Biochemist: The target is the glycerol-3-phosphate responsive antiterminator from an Atribacteria bacterium, possibly just one domain of it.

Target sequence: MQDLRDCFIEHPIIASIRNDLDFKYALNSKVAALFILHGDIFNIPRIMKECKNRNKLVFLHMDLIKGIGRDKEGIIYLAKKELCNGIVTTKSNLINIAKKEGLIAIQRLFLLDSAALKTGEQLLKHNQPDAVEILPGIAAPYFIEHIYKKLLCPVIAGGLISDKDEIEELFQKGVLAVSTSIKELW

Our starting design is a 64-residue minibinder: MSEEESESSDWSVIMVKRRLRKEIEELKKKGDEDSDIMVKVREYLLRKLDKNPNLVEVIASFLQ

The predicted pose of the binder on its target:
């Protein structure tokens, strides 16, 4: 994959996976990438193996991961053992560590006030994630409008997105991809 | 949903809605363009929570 954007050309939906039942459903869907919200030291190797067999990218939610450190050593372990293709995290210090280890690094930002927007701009200047996920998803166009003149970071909309009309509007406003836990939207 | 989860969710829903409404009032006092957008985002969260109270934990996580 030359660019994360290439991953989403045909089907720009990311499956956010809360449990093993949703995981099995997502494996048989058109999505090219999964955000794994239920990862733990026991299930991560199986999840990665099954996704690799289906040519699907695995992104681990580092803020929720269990049994593996949410720190530099945890990132190095995941990368060296090839247990994911990338991570999603609110912890900006993990972004550069993940990139140094060859993982795709997605920064999560909760955009609930203008201070969060300024924080997001500073994070992009210092860490340069491969993409930023804006939560709630309805706020993603606002973030795009503020960074559009600076131009360099793809935006994923995530959180509470529950129907096709919301998704279509987000794409029209420049969102690269949409993450959702709603199986019908995969 | 178990009875225990339902009762906890009811209290959590009340508290999250109260926080969202309080923040909306504060943002409306500022009245600038950024604050108006953040009001719209919070009104969206309230609508989602009204339609599906089971979203309370997800919505609360946005407010940390």
């Amino acid at each position: 994959m030359q660019d994360l954007r290439d991953c989403f050309i045909e089907h720009p939906i990311i499956a956010s996976i809360r449990n093993d039942l949703d995981f099995k459903y997502a494996l048989n869907s058109k999505v090219a990438a999964l955000f794994i919200l239920h990862g733990d030291i026991f299930n991560i190797p199986r999840i990665m193996k099954e996704c690799k067999n289906r040519n699907k990218l695995v992104f681990l939610h580092m803020d929720l991961i269990k049994g593996i450190g949410r720190d530099k050593e945890g990132i190095i372990y995941l990368a060296k053992k090839e247990l994911c293709n990338g991570i999603v995290t609110t912890k900006s210090n993990l972004i550069n560590i993940a990139k140094k280890e060859g993982l795709i690094a997605i920064q999560r930002l909760f955009l609930l006030d203008s201070a969060a927007l300024k924080t997001g701009e500073q994070l992009l200047k210092h860490n340069q994630p491969d993409a930023v996920e804006i939560l709630p998803g309805i706020a993603a166009p606002y973030f795009i409008e503020h960074i559009y003149k600076k131009l360099l970071c793809p935006v994923i909309a995530g959180g509470l997105i529950s129907d096709k009309d919301e998704i279509e509007e987000l794409f029209q406003k420049g969102v690269l991809a949409v993450s959702t836990s709603i199986k019908e939207l995969w | 949903m178990s009875e225990e989860e339902s009762e906890s969710s009811d209290w959590s829903v009340i508290m999250v809605k109260r926080r969202l409404r309080k923040e909306i009032e504060e943002l409306k006092k500022k009245g600038d363009e950024d604050s108006d957008i953040m009001v719209k985002v919070r009104e969206y969260l309230l609508r989602k929570l009204d339609k599906n109270p089971n979203l309370v934990e997800v919505i609360a996580s946005f407010l940390q």

Where does it sit?

Structural biologist: Its second and third helices cover a largely hydrophobic patch, including the target's Phe110, Leu112, Pro136 and Leu160, bordered by Tyr142, Ser162 and Glu166. Residues numbered above 100 are always the target's, and mutations are always the binder's. All structures and binding outcomes here are computed, not measured.

Biochemist: Each trial is compared with the incumbent, the best design so far. The first combines R42M and K48H. Arg42 hydrogen-bonds to the target's Leu112 backbone; Lys48 bonds to Ser162 and the Leu160 backbone and forms a salt bridge with Glu166. Is tighter binding predicted?

Structural biologist: No, far weaker, with no reliable pose. Histidine is shorter than lysine and mostly uncharged, so it probably cannot sustain that network, though R42M may contribute.

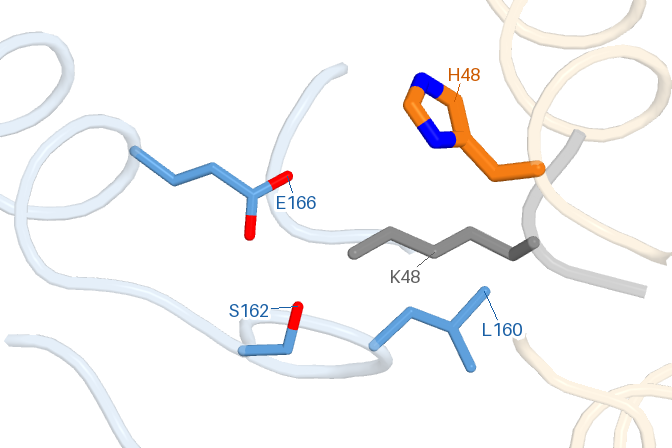
K48H overlaid on the earlier pose near Leu160, Ser162 and Glu166, with the old side chain gray, the new one orange and target residues blue. These views use one predicted model apiece and draw its polar contacts as dashes; only those that persist from model to model count as bonds in the text.

Biochemist: Met38 rests against the target's Leu111, Leu112, Asp113 and Tyr142. Weaker or stronger in the model with M38K?

Structural biologist: Much weaker, and the binder cannot be placed with confidence. Burying a charge beside those leucines is probably costly.

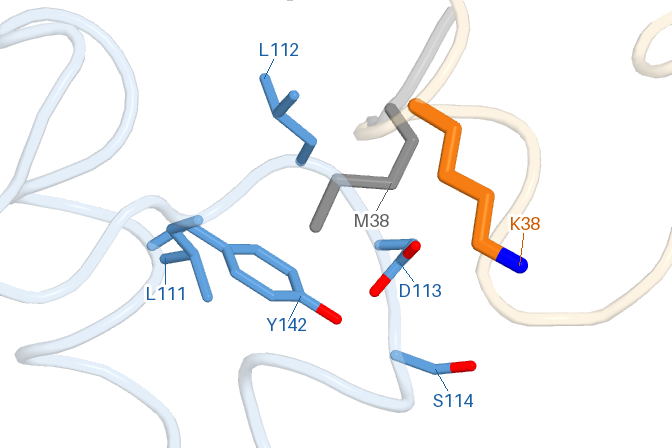
M38K beside target residues Leu111, Leu112, Asp113 and Tyr142.

Biochemist: Next come L45V, K48S and L55E. Leu45 touches the target's Pro136, Lys48 holds its polar network, and Leu55 meets Leu160. Is predicted binding lower or higher?

Structural biologist: Far lower, without a trustworthy pose. Serine cannot form the salt bridge, and glutamate puts charge against a leucine; either could be responsible.

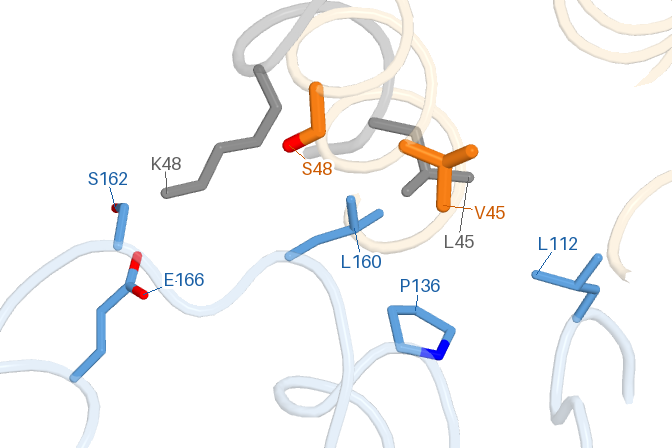
L45V and K48S near the target's Pro136, Leu160, Ser162 and Glu166.

Biochemist: Ile37 lies against the target's Tyr142, and Leu63 against Leu112. Is I37T with L63K a predicted downgrade?

Structural biologist: No, essentially a lateral move. Thr37 keeps the tyrosine contact, while Lys63 only grazes Leu112. Neither position seems to need a large hydrophobic residue.

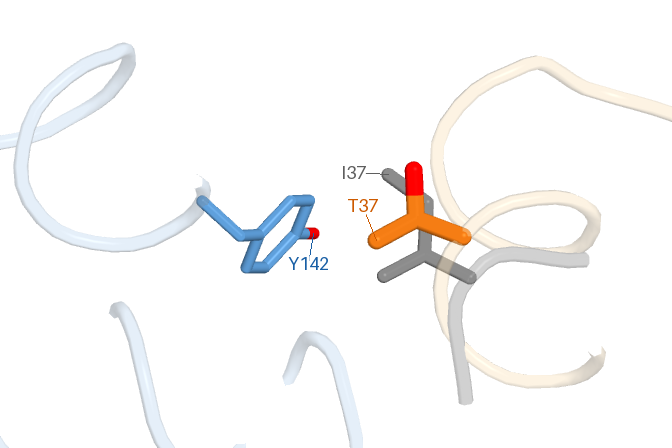
I37T next to the target's Tyr142.

Biochemist: Val41 sits on the target's Pro136. Should V41Q bind more tightly than the incumbent?

Structural biologist: No, the prediction is far weaker, with no dependable pose. An amide in this nonpolar spot would probably shed water without finding hydrogen-bond partners.

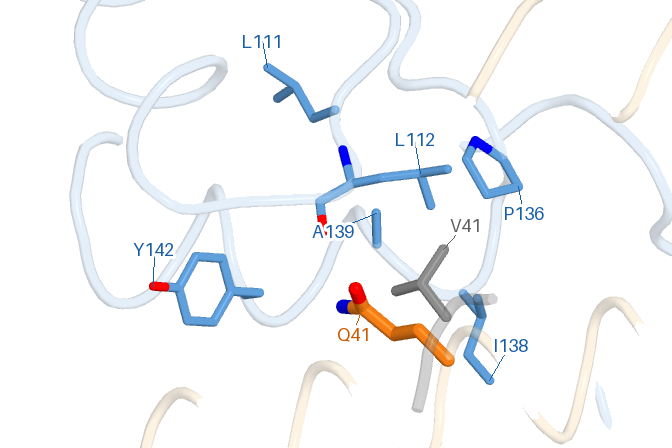
V41Q among the target's Leu112, Pro136, Ile138 and Ala139.

Biochemist: Tyr44 lies along the target's Ile138, Leu160 and Glu166, hydrogen-bonding to Glu166 and the Leu160 backbone. Ile59 also touches Leu160. Weaker or stronger with Y44Q and I59D?

Structural biologist: Weaker, as modelled, and the pose shifts. Gln44 keeps Ile138 and bonds to Tyr142, Asp59 bonds to the Leu160 backbone, and Val41 leaves Pro136. The new contacts apparently do not repay those lost.

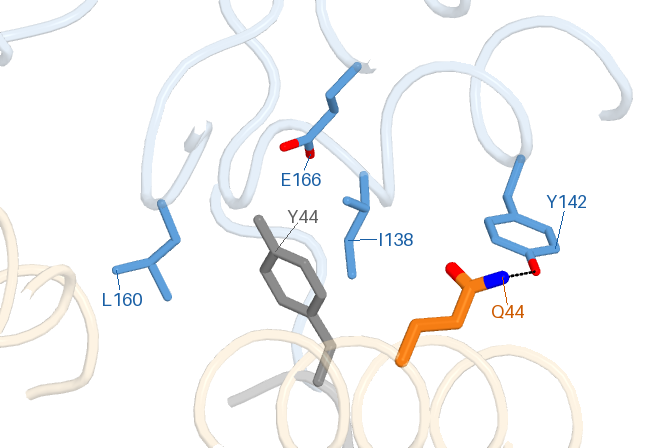
Y44Q with target residues Ile138, Tyr142, Leu160 and Glu166.

Biochemist: Now V41I with F62M. Val41 meets the target's Pro136, while Phe62 spans Phe110, Leu135, Pro136, Gly159 and Leu160. Is computed binding lower or higher?

Structural biologist: Higher, so this becomes the incumbent. Ile41 reaches Ala139 as well as Pro136, and Met62 keeps Phe110, Pro136 and Leu160, although Arg42 packs less against Leu112. A larger aliphatic residue and a flexible one may fit better, but their effects cannot be separated.

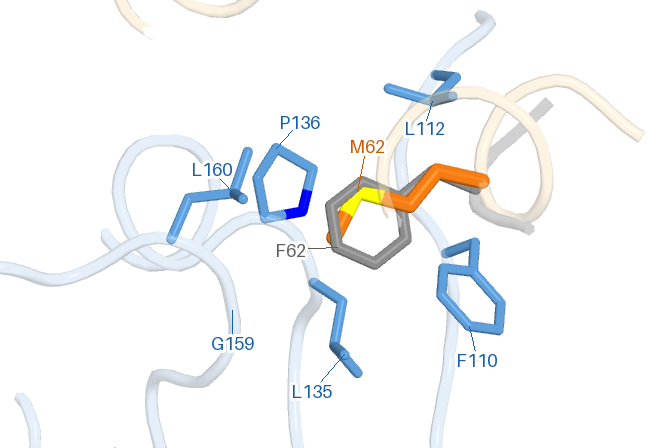
F62M facing the target's Phe110, Leu135, Pro136 and Leu160.

Biochemist: In this incumbent, Met38 touches the target's Leu112, Asp113 and Leu117. Should we expect M38F to be a downgrade?

Structural biologist: No, a predicted upgrade, and it is carried forward. Phe38 covers Leu111, Leu112, Asp113 and Ser114, while the binder's Asp34 trades its Ser114 contact for a hydrogen bond to Tyr142. The broad ring probably fits this loop more fully.

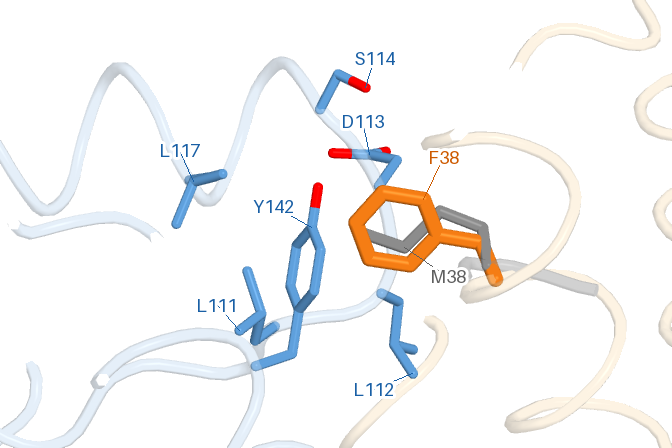
M38F against the target loop from Leu111 to Ser114.

Biochemist: Take I37K, Y44V and M62R together. Ile37 touches the target's Tyr142, Tyr44 bonds to Leu160 and Glu166, and Met62 occupies the patch around Phe110 and Pro136. Does the model give tighter binding?

Structural biologist: No, much weaker. Lys37 gains a salt bridge with Glu145, but Val44 keeps only Ile138, and Arg62 lands near the target's Arg108. Lost hydrogen bonds and charge repulsion plausibly outweigh the gain.

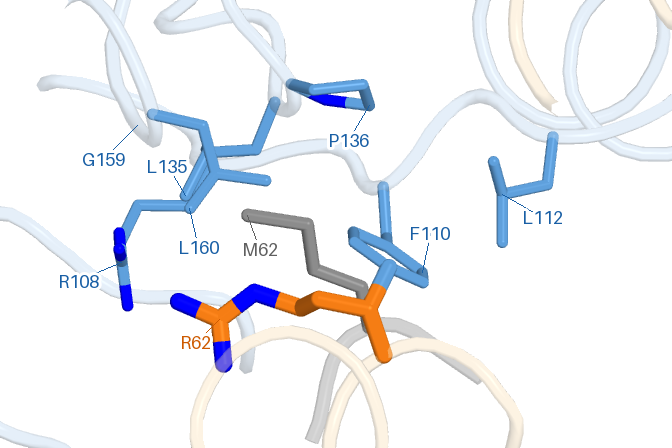
M62R near the target's Arg108, Phe110 and Pro136.

Biochemist: Ser61 just brushes the target's Phe110. Weaker or stronger with S61E?

Structural biologist: Neither, by prediction. Glu61 now leans on Phe110, and Phe38 picks up Tyr142, but those additions seem to be worth little.

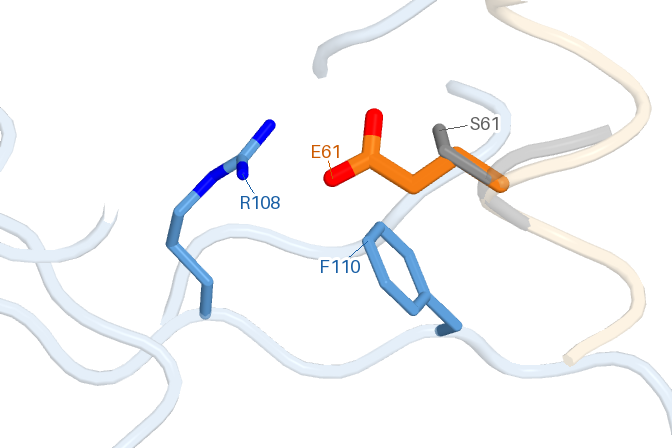
S61E beside the target's Arg108 and Phe110.

Biochemist: Asp34 hydrogen-bonds to the target's Tyr142, and Leu45 touches Pro136. Is modelled binding lower or higher after D34H and L45V?

Structural biologist: Essentially the same. His34 preserves the bond and adds Leu117, while Val45 switches to Leu160. That hints that L45V was not the main problem when it accompanied K48S and L55E.

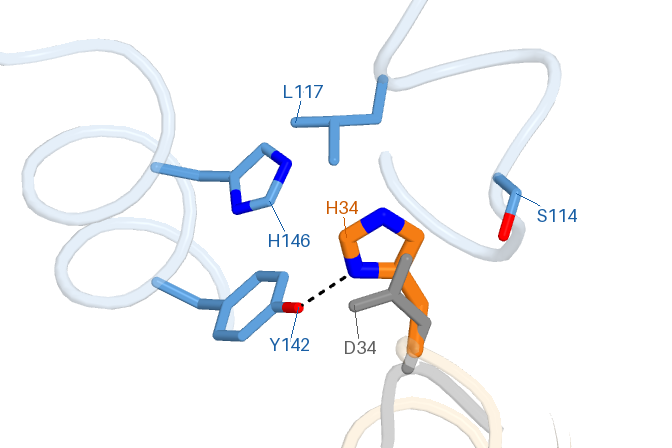
D34H with target residues Ser114, Leu117 and Tyr142.

Biochemist: Val58 hardly reaches the target's Leu160. Is V58M a predicted downgrade?

Structural biologist: No, it comes out about level. Met58 makes fuller contact with Leu160, perhaps to little effect because other binder residues already cover it.

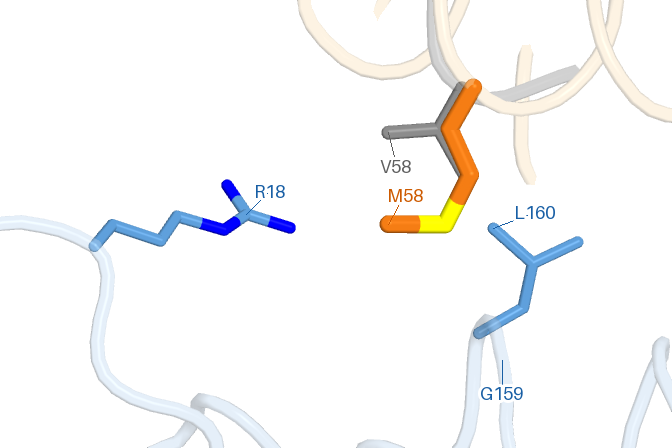
V58M near the target's Gly159 and Leu160.

Biochemist: Now F38I with M62F. Phe38 covers the target's Leu111 through Ser114, and Met62 meets Phe110, Leu135, Pro136 and Leu160. Is binding expected to tighten?

Structural biologist: No, to weaken greatly. Ile38 misses Leu111 and Ser114, and Asp34 loses its bond to Tyr142. Phe62 exchanges Leu135 for Leu112. Both mutations remove residues from earlier gains, so either may matter; hydrophobicity alone seems insufficient.

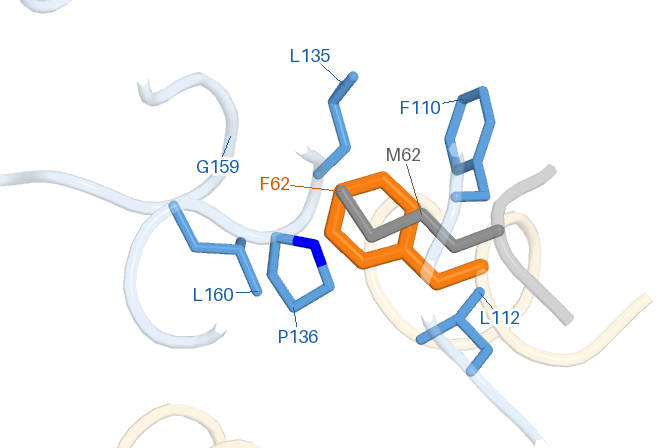
M62F among the target's Phe110, Leu112, Pro136 and Leu160.

Biochemist: Next are I37V, L45M and S61N. Ile37 touches the target's Tyr142, Leu45 touches Pro136, and Ser61 skims Phe110. Weaker or stronger?

Structural biologist: Stronger in the prediction, and all three enter the incumbent. Val37 and Asn61 keep much the same contacts, while Met45 bridges Pro136 and Leu112. Its longer reach is a plausible explanation, though untested alone.

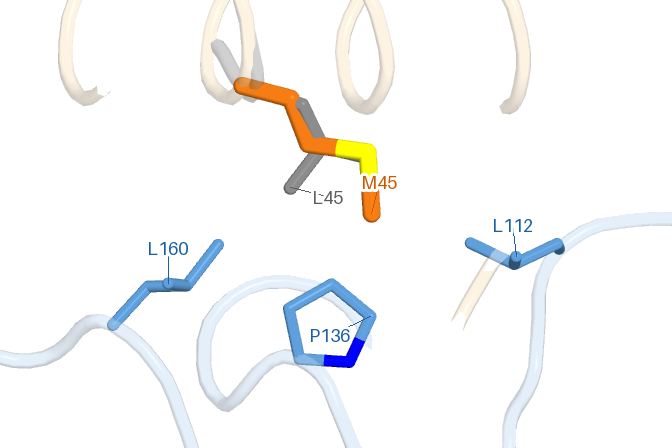
L45M with the target's Leu112, Pro136 and Leu160.

Biochemist: Consider S2T, R42H and I59V. Ser2 makes no lasting target contact, Arg42 bonds to the Leu112 backbone, and Ile59 touches Leu160. Is predicted binding lower or higher?

Structural biologist: Neither. Thr2 remains uninvolved, His42 rests against Leu112 without the bond, and Val59 retains Leu160. Arginine's hydrogen bond appears dispensable here, which points toward K48H in the first trial.

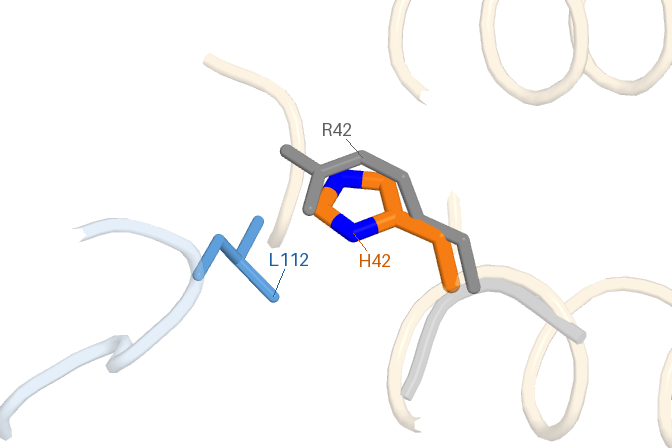
R42H beside the target's Leu112.

Biochemist: With Asp34 bonded to the target's Tyr142 and Ile59 against Leu160, would D34E plus I59R be a downgrade?

Structural biologist: Yes, a large predicted one. Glu34 bonds to Ser114 instead, Arg59 finds no stable partner, and Met62 loses Phe110, Pro136 and Gly159. Arginine may unsettle the third helix's packing, but the lost tyrosine bond could also count.

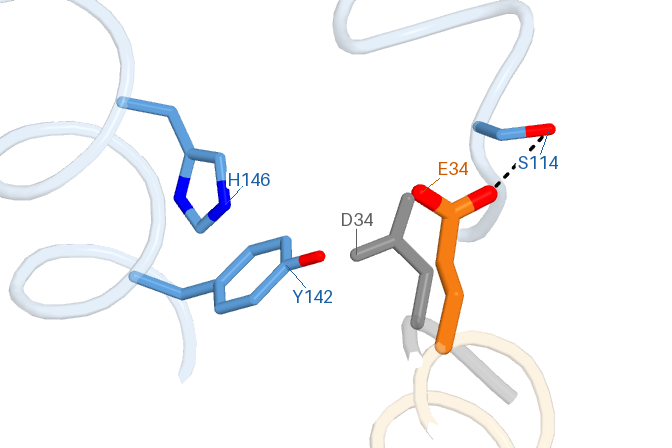
D34E near the target's Ser114, Tyr142 and His146.

Biochemist: Now M45Y, K48M and M62I. Met45 bridges the target's Leu112 and Pro136, Lys48 bonds to Leu160, Ser162 and Glu166, and Met62 stretches from Phe110 to Leu160. Is tighter binding predicted?

Structural biologist: No, far weaker. Tyr45 adds a bond to the Leu111 backbone, but Met48 only touches Leu160, and Ile62 reaches just Phe110 and Leu112. Losing both the polar network and central packing probably overwhelms one new bond.

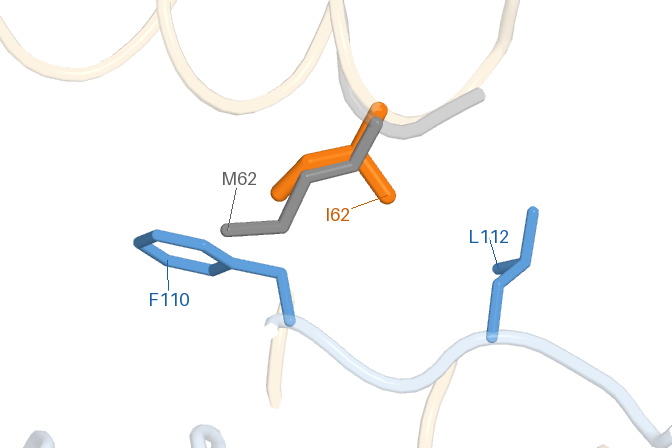
M62I near the target's Phe110 and Leu112, with the old binder overlaid on the new pose.

Biochemist: Leu27, in the binder's first helix, has no consistent target contact. Weaker or stronger with L27F?

Structural biologist: Neither, as computed. Phe27 merely grazes the target's Leu112 and Asp113, probably too lightly to matter.

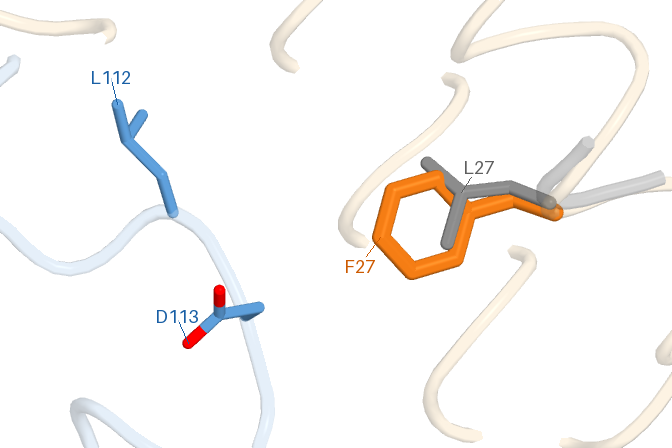
L27F near the target's Leu112 and Asp113.

Biochemist: Which design is best overall?

Structural biologist: The one carrying I37V, M38F, V41I, L45M, S61N and F62M. It is predicted to bind far better than the start, with a confidently modelled interface.

Final sequence: MSEEESESSDWSVIMVKRRLRKEIEELKKKGDEDSDVFVKIREYMLRKLDKNPNLVEVIANMLQ

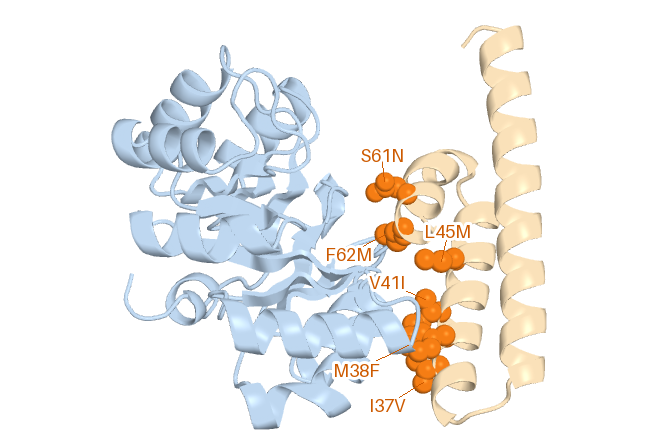
The final complex, with the target pale blue, the binder pale orange and side chains that differ from the start as orange spheres.

Biochemist: So what does this target want from a binder?

Structural biologist: The predictions favor a well-fitted hydrophobic center: Phe38 on the target's Leu111 to Ser114 loop, Ile41 over Pro136 and Ala139, Met45 between Leu112 and Pro136, and Met62 between Phe110 and Leu160, with aliphatic residues at binder positions 55 and 59 also covering Leu160. Only Phe38's benefit is shown in isolation.

Around that center, they favor Tyr44 and Lys48 engaging the target's Glu166 and Leu160 backbone, and aspartate or histidine at position 34 bonding to Tyr142. Binder positions 37, 42, 58, 61 and 63 look more forgiving.

The clearest things to avoid are lysine at 38 and glutamine at 41. Charges at 55, 59 or 62, and replacing Tyr44 or Lys48, also accompany weaker predicted binding, though always alongside other mutations.